Mutating a minibinder against a MarR family regulator

The target was a MarR family transcriptional regulator from Alphaproteobacteria.

Target sequence: MPKLTAATPPLPPPLSEHICRTIYATNLAIQRVHKVVLDELGITYLQYLVLNLLWDRDNQSVSELSGQLELEPSTLTPLLKRLEAAGHLTRLRNPQDERQVLISLTDQGRAMQLQAGCVGTNLVEKAGMSVDDLRQLNASIRALHDRLTDPGAEGEG

Starting binder sequence: SRRMVLARLIESFIELGKKSPKVKKILDIFIKVLRKLIAAPEFDVHLALYQLKRMLKMLKSFEEKAEDPIDKEVYNLSYEAVLKAYREVRQ

Co-folded model of the target and the binder:
């Protein structure tokens, strides 16, 4: 059988559209799996993502949270105010830079992590994938994200 | 039974929560976690022990940071209740 040329052929159009649709649909499916925990916590998915970042590392600025979520600070500020009003976090001026607002969990916000701890179990159970398979999948998705957001990759018109 | 151990812990949290509205908010979260463990079709002992260990760490940290003597006392009593439950579930 003749071998293909050294160059990899481009993905056919249905497959490339499939990748985009698959990622979009998968994100929605993950949000649906989280819905039980989100309903118990009484928060939106984006609020959950903010809390998840703070559970990993507390005491972050609005700028740091915005960068990690790839959102504008103006999008996050109303959400953070609602989480503060609900008693989950505090917003305090940085004593060393009064323009910077620092976000810290309250004890109530920290304790919510126990309810959220069921999220990983629910996702793993629903996926039917091993932890190692999920790690490999995450690495692949992260590699794609890094290639798509690389400043050197922006050259296409 | 192990489910009964967690049910008694829930009862302890309800009584302890009456002493401090601030701590009650935290204990109510723990109660929701415990009820989910009890309600599962199969009781997962390893998950229960894991969650109880996390409660112990949180309660100790919250006690150390608390300024109100009543809150400190309720955190300490809650810690002891969780520790007792942990030991009974582990058996």
């Amino acid at each position: 059988m003749p071998k293909l040329t050294a160059a990899t052929p481009p993905l056919p159009p249905p497959l490339s559209e499939h990748i985009c649709r698959t990622i979009y649909a998968t994100n929605l499916a993950i949000q649906r799996v989280h819905k039980v925990v989100l309903d118990e916590l009484g928060i939106t998915y984006l609020q959950y993502l903010v809390l998840n970042l703070l559970w990993d590392r507390d005491n972050q600025s609005v700028s740091e949270l915005s960068g990690q979520l790839e959102l504008e600070p103006s999008t996050l500020t109303p959400l953070l105010k609602r989480l503060e009003a609900a008693g989950h976090l505090t917003r305090l001026r940085n004593p060393q830079d009064e323009r910077q607002v620092l976000i810290s969990l309250t004890d109530q916000g920290r304790a919510m992590q126990l309810q959220a701890g069921c999220v990983g179990t629910n996702l793993v159970e629903k996926a039917g994938m091993s932890v190692d398979d999920l790690r490999q999948l995450n690495a692949s998705i992260r590699a794609l994200h890094d290639r798509l957001t690389d400043p050197g990759a922006e050259g296409e018109g | 039974s192990r489910r009964m151990v967690l049910a008694r812990l829930i009862e302890s949290f309800i009584e302890l929560g009456k002493k401090s509205p601030k701590v009650k908010k935290i204990l109510d979260i723990f109660i929701k976690v415990l009820r989910k463990l009890i309600a599962a079709p199969e009781f997962d002992v390893h998950l229960a022990l894991y969650q109880l260990k996390r409660m112990l760490k949180m309660l100790k940290s919250f006690e150390e940071k608390a300024e109100d003597p009543i809150d400190k006392e309720v955190y300490n009593l809650s810690y002891e209740a969780v520790l007792k439950a942990y030991r009974e579930v582990r058996q």

All structures and effects on binding described here were computed, not measured.

Design 1. F30G removed an aromatic ring in binder helix 2 that rested against target L114. Predicted affinity fell sharply, and no reliable bound structure emerged. Glycine probably left the leucine without a nonpolar partner, and its flexibility may also have loosened the helix. The starting binder remained the parent sequence.

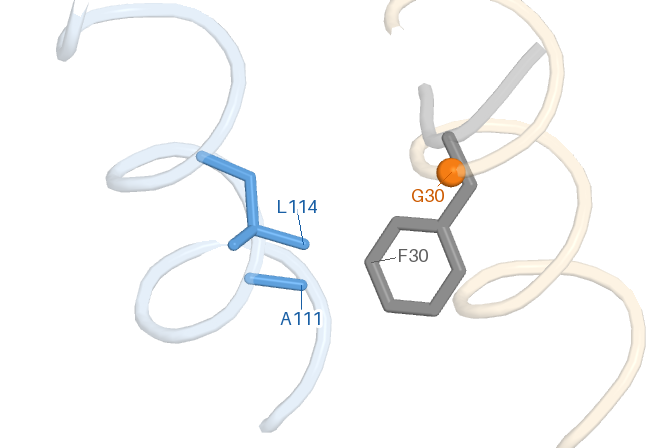
F30G beside target A111 and L114, with the old side chain in gray, the new residue in orange and target residues in blue. Only one of the repeated predictions is pictured each time, with dashes for its possible hydrogen bonds; a bond that most other predictions lack is treated as absent in the text.

Design 2. K25I and F30M changed two helix 2 residues, a lysine that grazed target Q108 and the phenylalanine against target L114. Computed binding went up, and this became the parent sequence. I25 settled against Q108 and M30 kept the L114 contact, while binder R54 reached target Q113 and binder I29 lost target M112. Flexible, nonpolar methionine may fit around L114 better than a rigid ring, though neither mutation was tested alone.

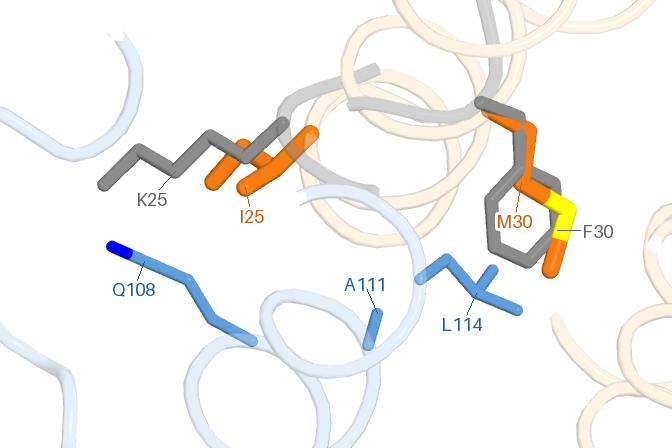
F30M and K25I with target Q108, A111 and L114.

Design 3. I25L altered the residue against target Q108, and F62H replaced a helix 3 ring lying across target D107, R110 and A111. The result was a large predicted loss, and the pair was dropped. The binder could not be placed with confidence. Smaller, more polar histidine may cover that patch poorly, but the leucine could also have contributed.

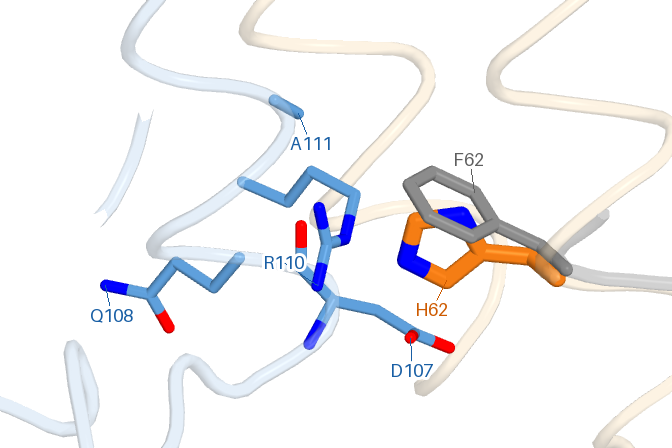
F62H laid onto the earlier design's pose, with target D107, Q108, R110 and A111.

Design 4. I29L moved the branch point of a helix 2 side chain touching target Q108, A111 and Q115. It was predicted to destabilize the complex greatly, so I29 stayed. L29 reached only A111, and binder M58 lost target R110. Since leucine and isoleucine are equal in size, shape seems to matter here.

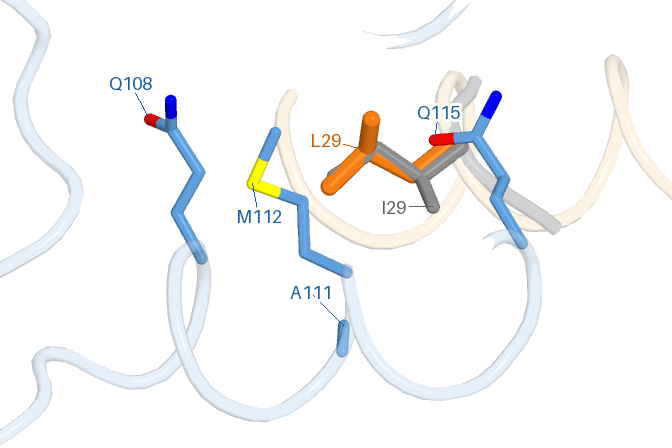
I29L with target Q108, A111, M112 and Q115.

Design 5. K32N shortened and neutralized a helix 2 residue that brushed target Q115. Predicted affinity fell, and the parent sequence was kept. N32 touched Q115 just as lightly, so the contacts do not explain the loss. Asparagine's weaker preference for helices is one possible cause.

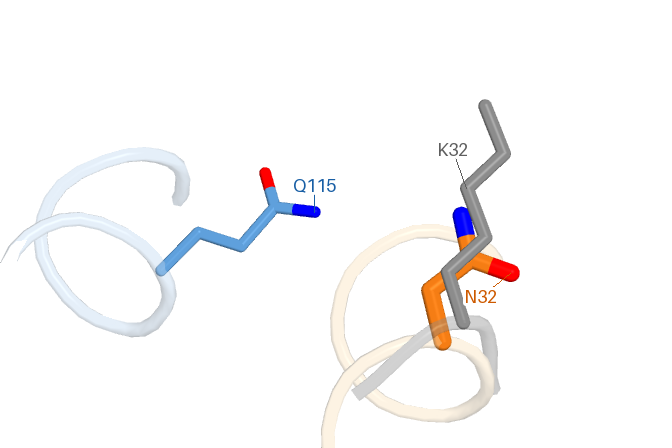
K32N with target Q115.

Design 6. V33L enlarged a helix 2 residue against target L114 and Q115, while F62Y added a hydroxyl to the ring over target D107, R110 and A111. Computed binding went down steeply, and neither was retained. There was no dependable bound structure to inspect, but either larger side chain might have crowded the interface.

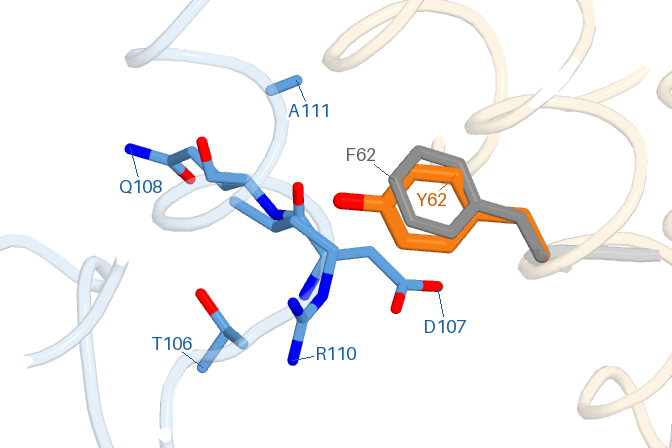
F62Y laid onto the earlier design's pose, with target T106, D107, Q108, R110 and A111.

Design 7. I26V trimmed a carbon from a helix 2 residue contacting target D107, Q108 and A111. The mutation was predicted to stabilize the complex and joined the parent sequence. V26 touched only D107, but binder I29 regained target M112, and Y75 in binder helix 4 formed a hydrogen bond to D107 as binder K65 lost its salt bridge there. The smaller side chain may have let its neighbors sit more favorably on the target.

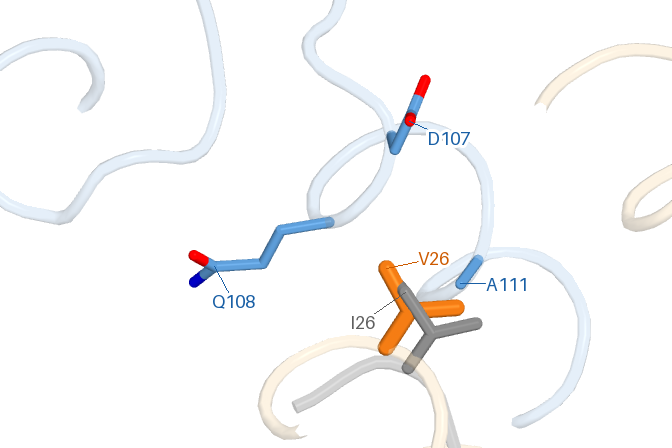
I26V with target D107, Q108 and A111.

Design 8. V26A further shortened the residue beside target D107. With it came R54H, at a helix 3 arginine that hydrogen-bonded to the backbone of target Q113 and leaned on target L114. Predicted affinity dropped far below that of the parent sequence, which was kept. No convincing complex was obtained. Alanine may be too small, or histidine may lack arginine's reach.

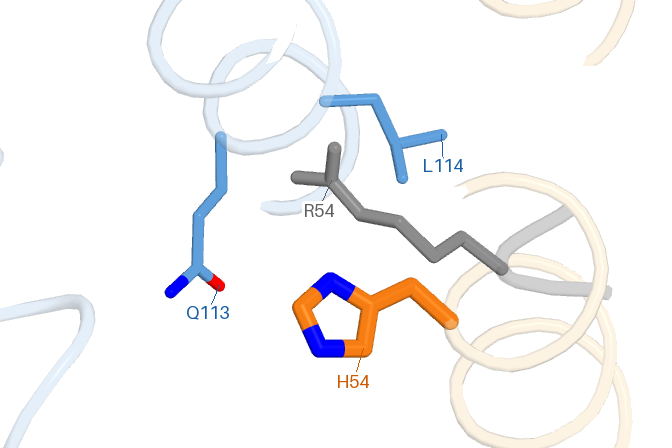
R54H with target Q113 and L114.

Design 9. I25E put an acid at the position touching target Q108, and F62Y modified the ring on target D107 and R110. A large predicted loss followed, and both were discarded. The binder's placement was uncertain. Glutamate might be unfavorable near the acidic D107, or the tyrosine hydroxyl might be hard to accommodate.

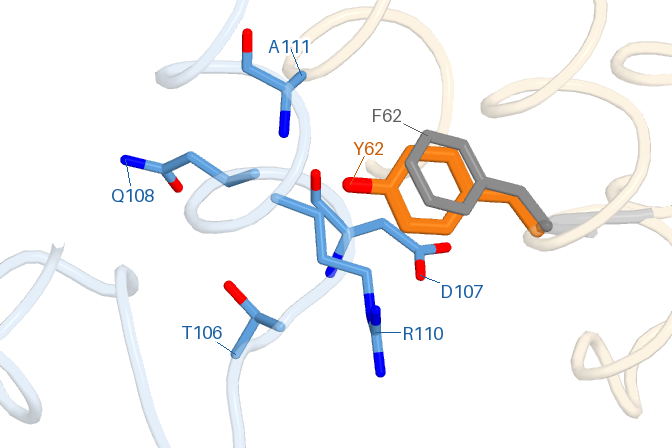
F62Y superimposed on the earlier design's pose, with target T106, D107, Q108, R110 and A111.

Design 10. Y50R, M58F and F62L all lay in helix 3. Y50 had no consistent target contact, M58 touched target R110, A111 and L114, and F62 touched target D107 and R110. Computed binding went down sharply, leaving the parent sequence unchanged. R50 stayed clear of the target and F58 kept the methionine's partners, but L62 reached only D107. Binder M55 also lost L114, and binder Y75 lost its hydrogen bond. Moving aromatic bulk from position 62 to 58 may have disturbed the fit, although the three effects cannot be separated.

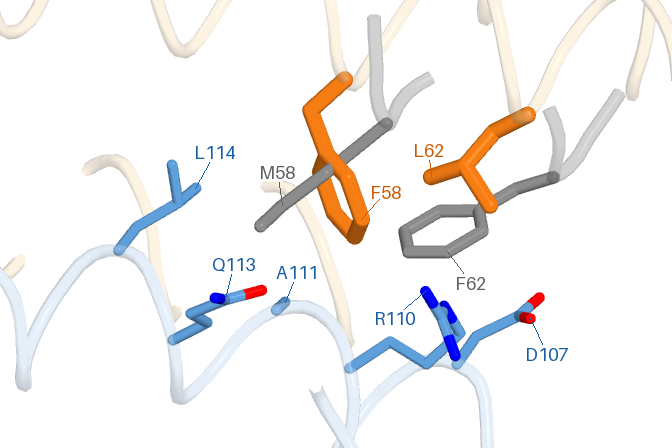
M58F and F62L with target D107, R110, A111, Q113 and L114.

Design 11. R54P replaced the arginine engaging target Q113 and L114, alongside F62Y over target D107 and R110. Together they were predicted to destabilize the complex severely and were set aside. No bound arrangement could be trusted. Proline cannot supply arginine's hydrogen bond and may have distorted helix 3, and the tyrosine may have added to the cost.

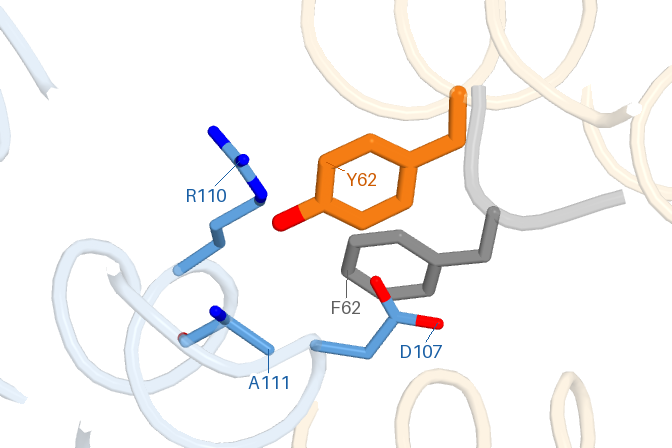
F62Y with target D107, R110 and A111.

Design 12. I29V shortened the side chain spanning target Q108, A111, M112 and Q115, while K36Y replaced a helix 2 lysine salt-bridged to target E40. Predicted affinity fell steeply, and the parent sequence stood. V29 retained only A111 and M112, and Y36 lay against target C118 with the salt bridge gone. That new contact apparently could not offset the lost charge pairing and reduced packing.

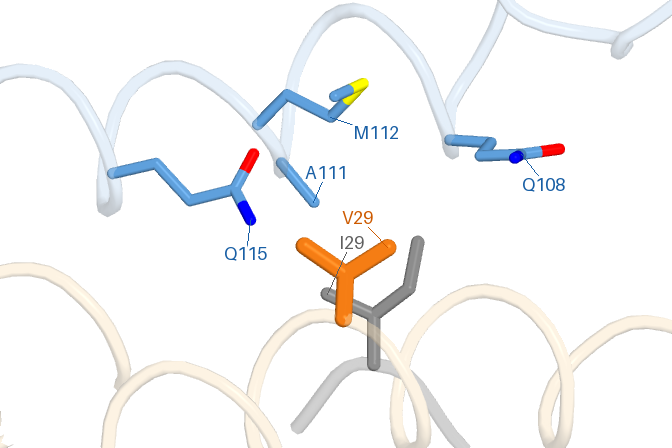
I29V with target Q108, A111, M112 and Q115.

Design 13. M55V changed a helix 3 residue touching target L114, and F62R changed the ring against target D107 and R110. The predicted loss was large, so neither went forward. The complex had no well-defined geometry. Valine may fall short of L114, and arginine, though able to pair with D107, may be repelled by R110.

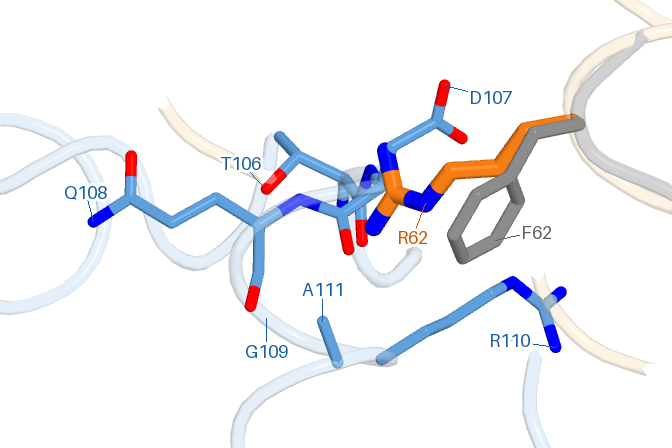
F62R laid onto the earlier design's pose, with target T106, D107, Q108, G109, R110 and A111.

Design 14. N76R added a positive charge at a helix 4 position with no lasting target contact. Computed binding was essentially unchanged, and the parent sequence kept N76. The arginine did not engage the target either, which probably explains the neutral result.

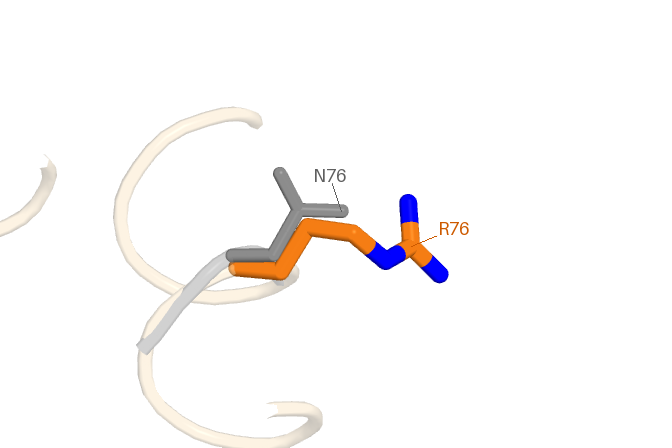
N76R, with no target residue close enough to be drawn.

Design 15. I25K restored lysine at the position against target Q108, while H46E and K57E placed acids at helix 3 positions without persistent target contacts. Predicted affinity rose, and all three entered the parent sequence. K25 lay against Q108, neither glutamate engaged the target, and binder R54 lost its hydrogen bond to the backbone of target Q113. These contacts do not explain the gain, which might reflect the altered surface charge.

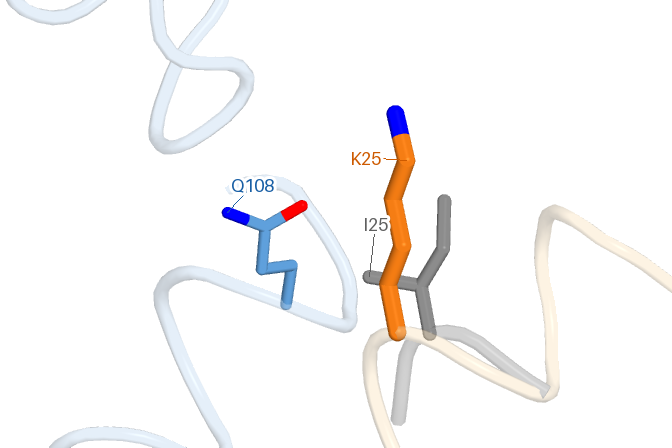
I25K with target Q108.

Design 15 was the best overall, with a large predicted gain over the start. It carried I26V, F30M, H46E and K57E.

Final binder sequence: SRRMVLARLIESFIELGKKSPKVKKVLDIMIKVLRKLIAAPEFDVELALYQLKRMLEMLKSFEEKAEDPIDKEVYNLSYEAVLKAYREVRQ

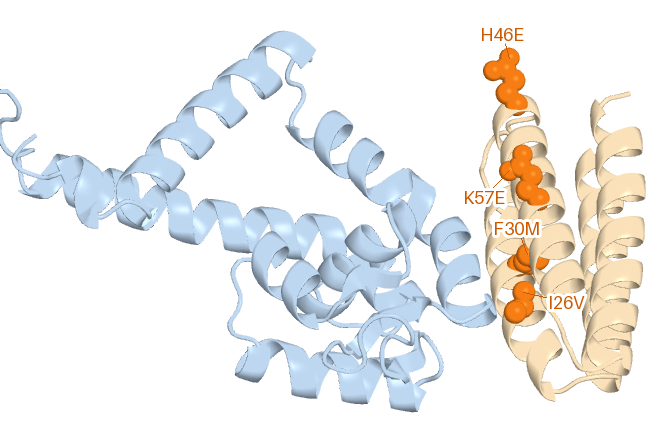
The final complex, with the target in pale blue, the binder in pale orange and side chains that differ from the start as orange spheres.

The predictions favor a binder whose helices 2 and 3 lay closely fitted nonpolar side chains along the target helix from D107 to Q115. Binder M30, V33, M55 and M58 gather around target L114 with the long side chain of binder R54, while binder Q51 hydrogen-bonds to the L114 backbone. Single mutations give the firmest guidance for the binder: valine over isoleucine at 26, isoleucine over leucine at 29, a substantial nonpolar side chain over glycine at 30, and lysine over asparagine at 32.

Phenylalanine appears preferred at binder position 62, over target D107 and R110. Every design replacing it showed a large predicted loss, although each carried other mutations. The favored design also pairs binder K36 with target E40 and binder Y75 with target D107. Binder position 25 accommodated lysine or isoleucine, and new charges were tolerated away from the interface at 46, 57 and 76. On the weaker evidence of combined mutations, the predictions advise against alanine at 26, shortening 29 or 55, enlarging 33 or 58, and replacing K36 or R54.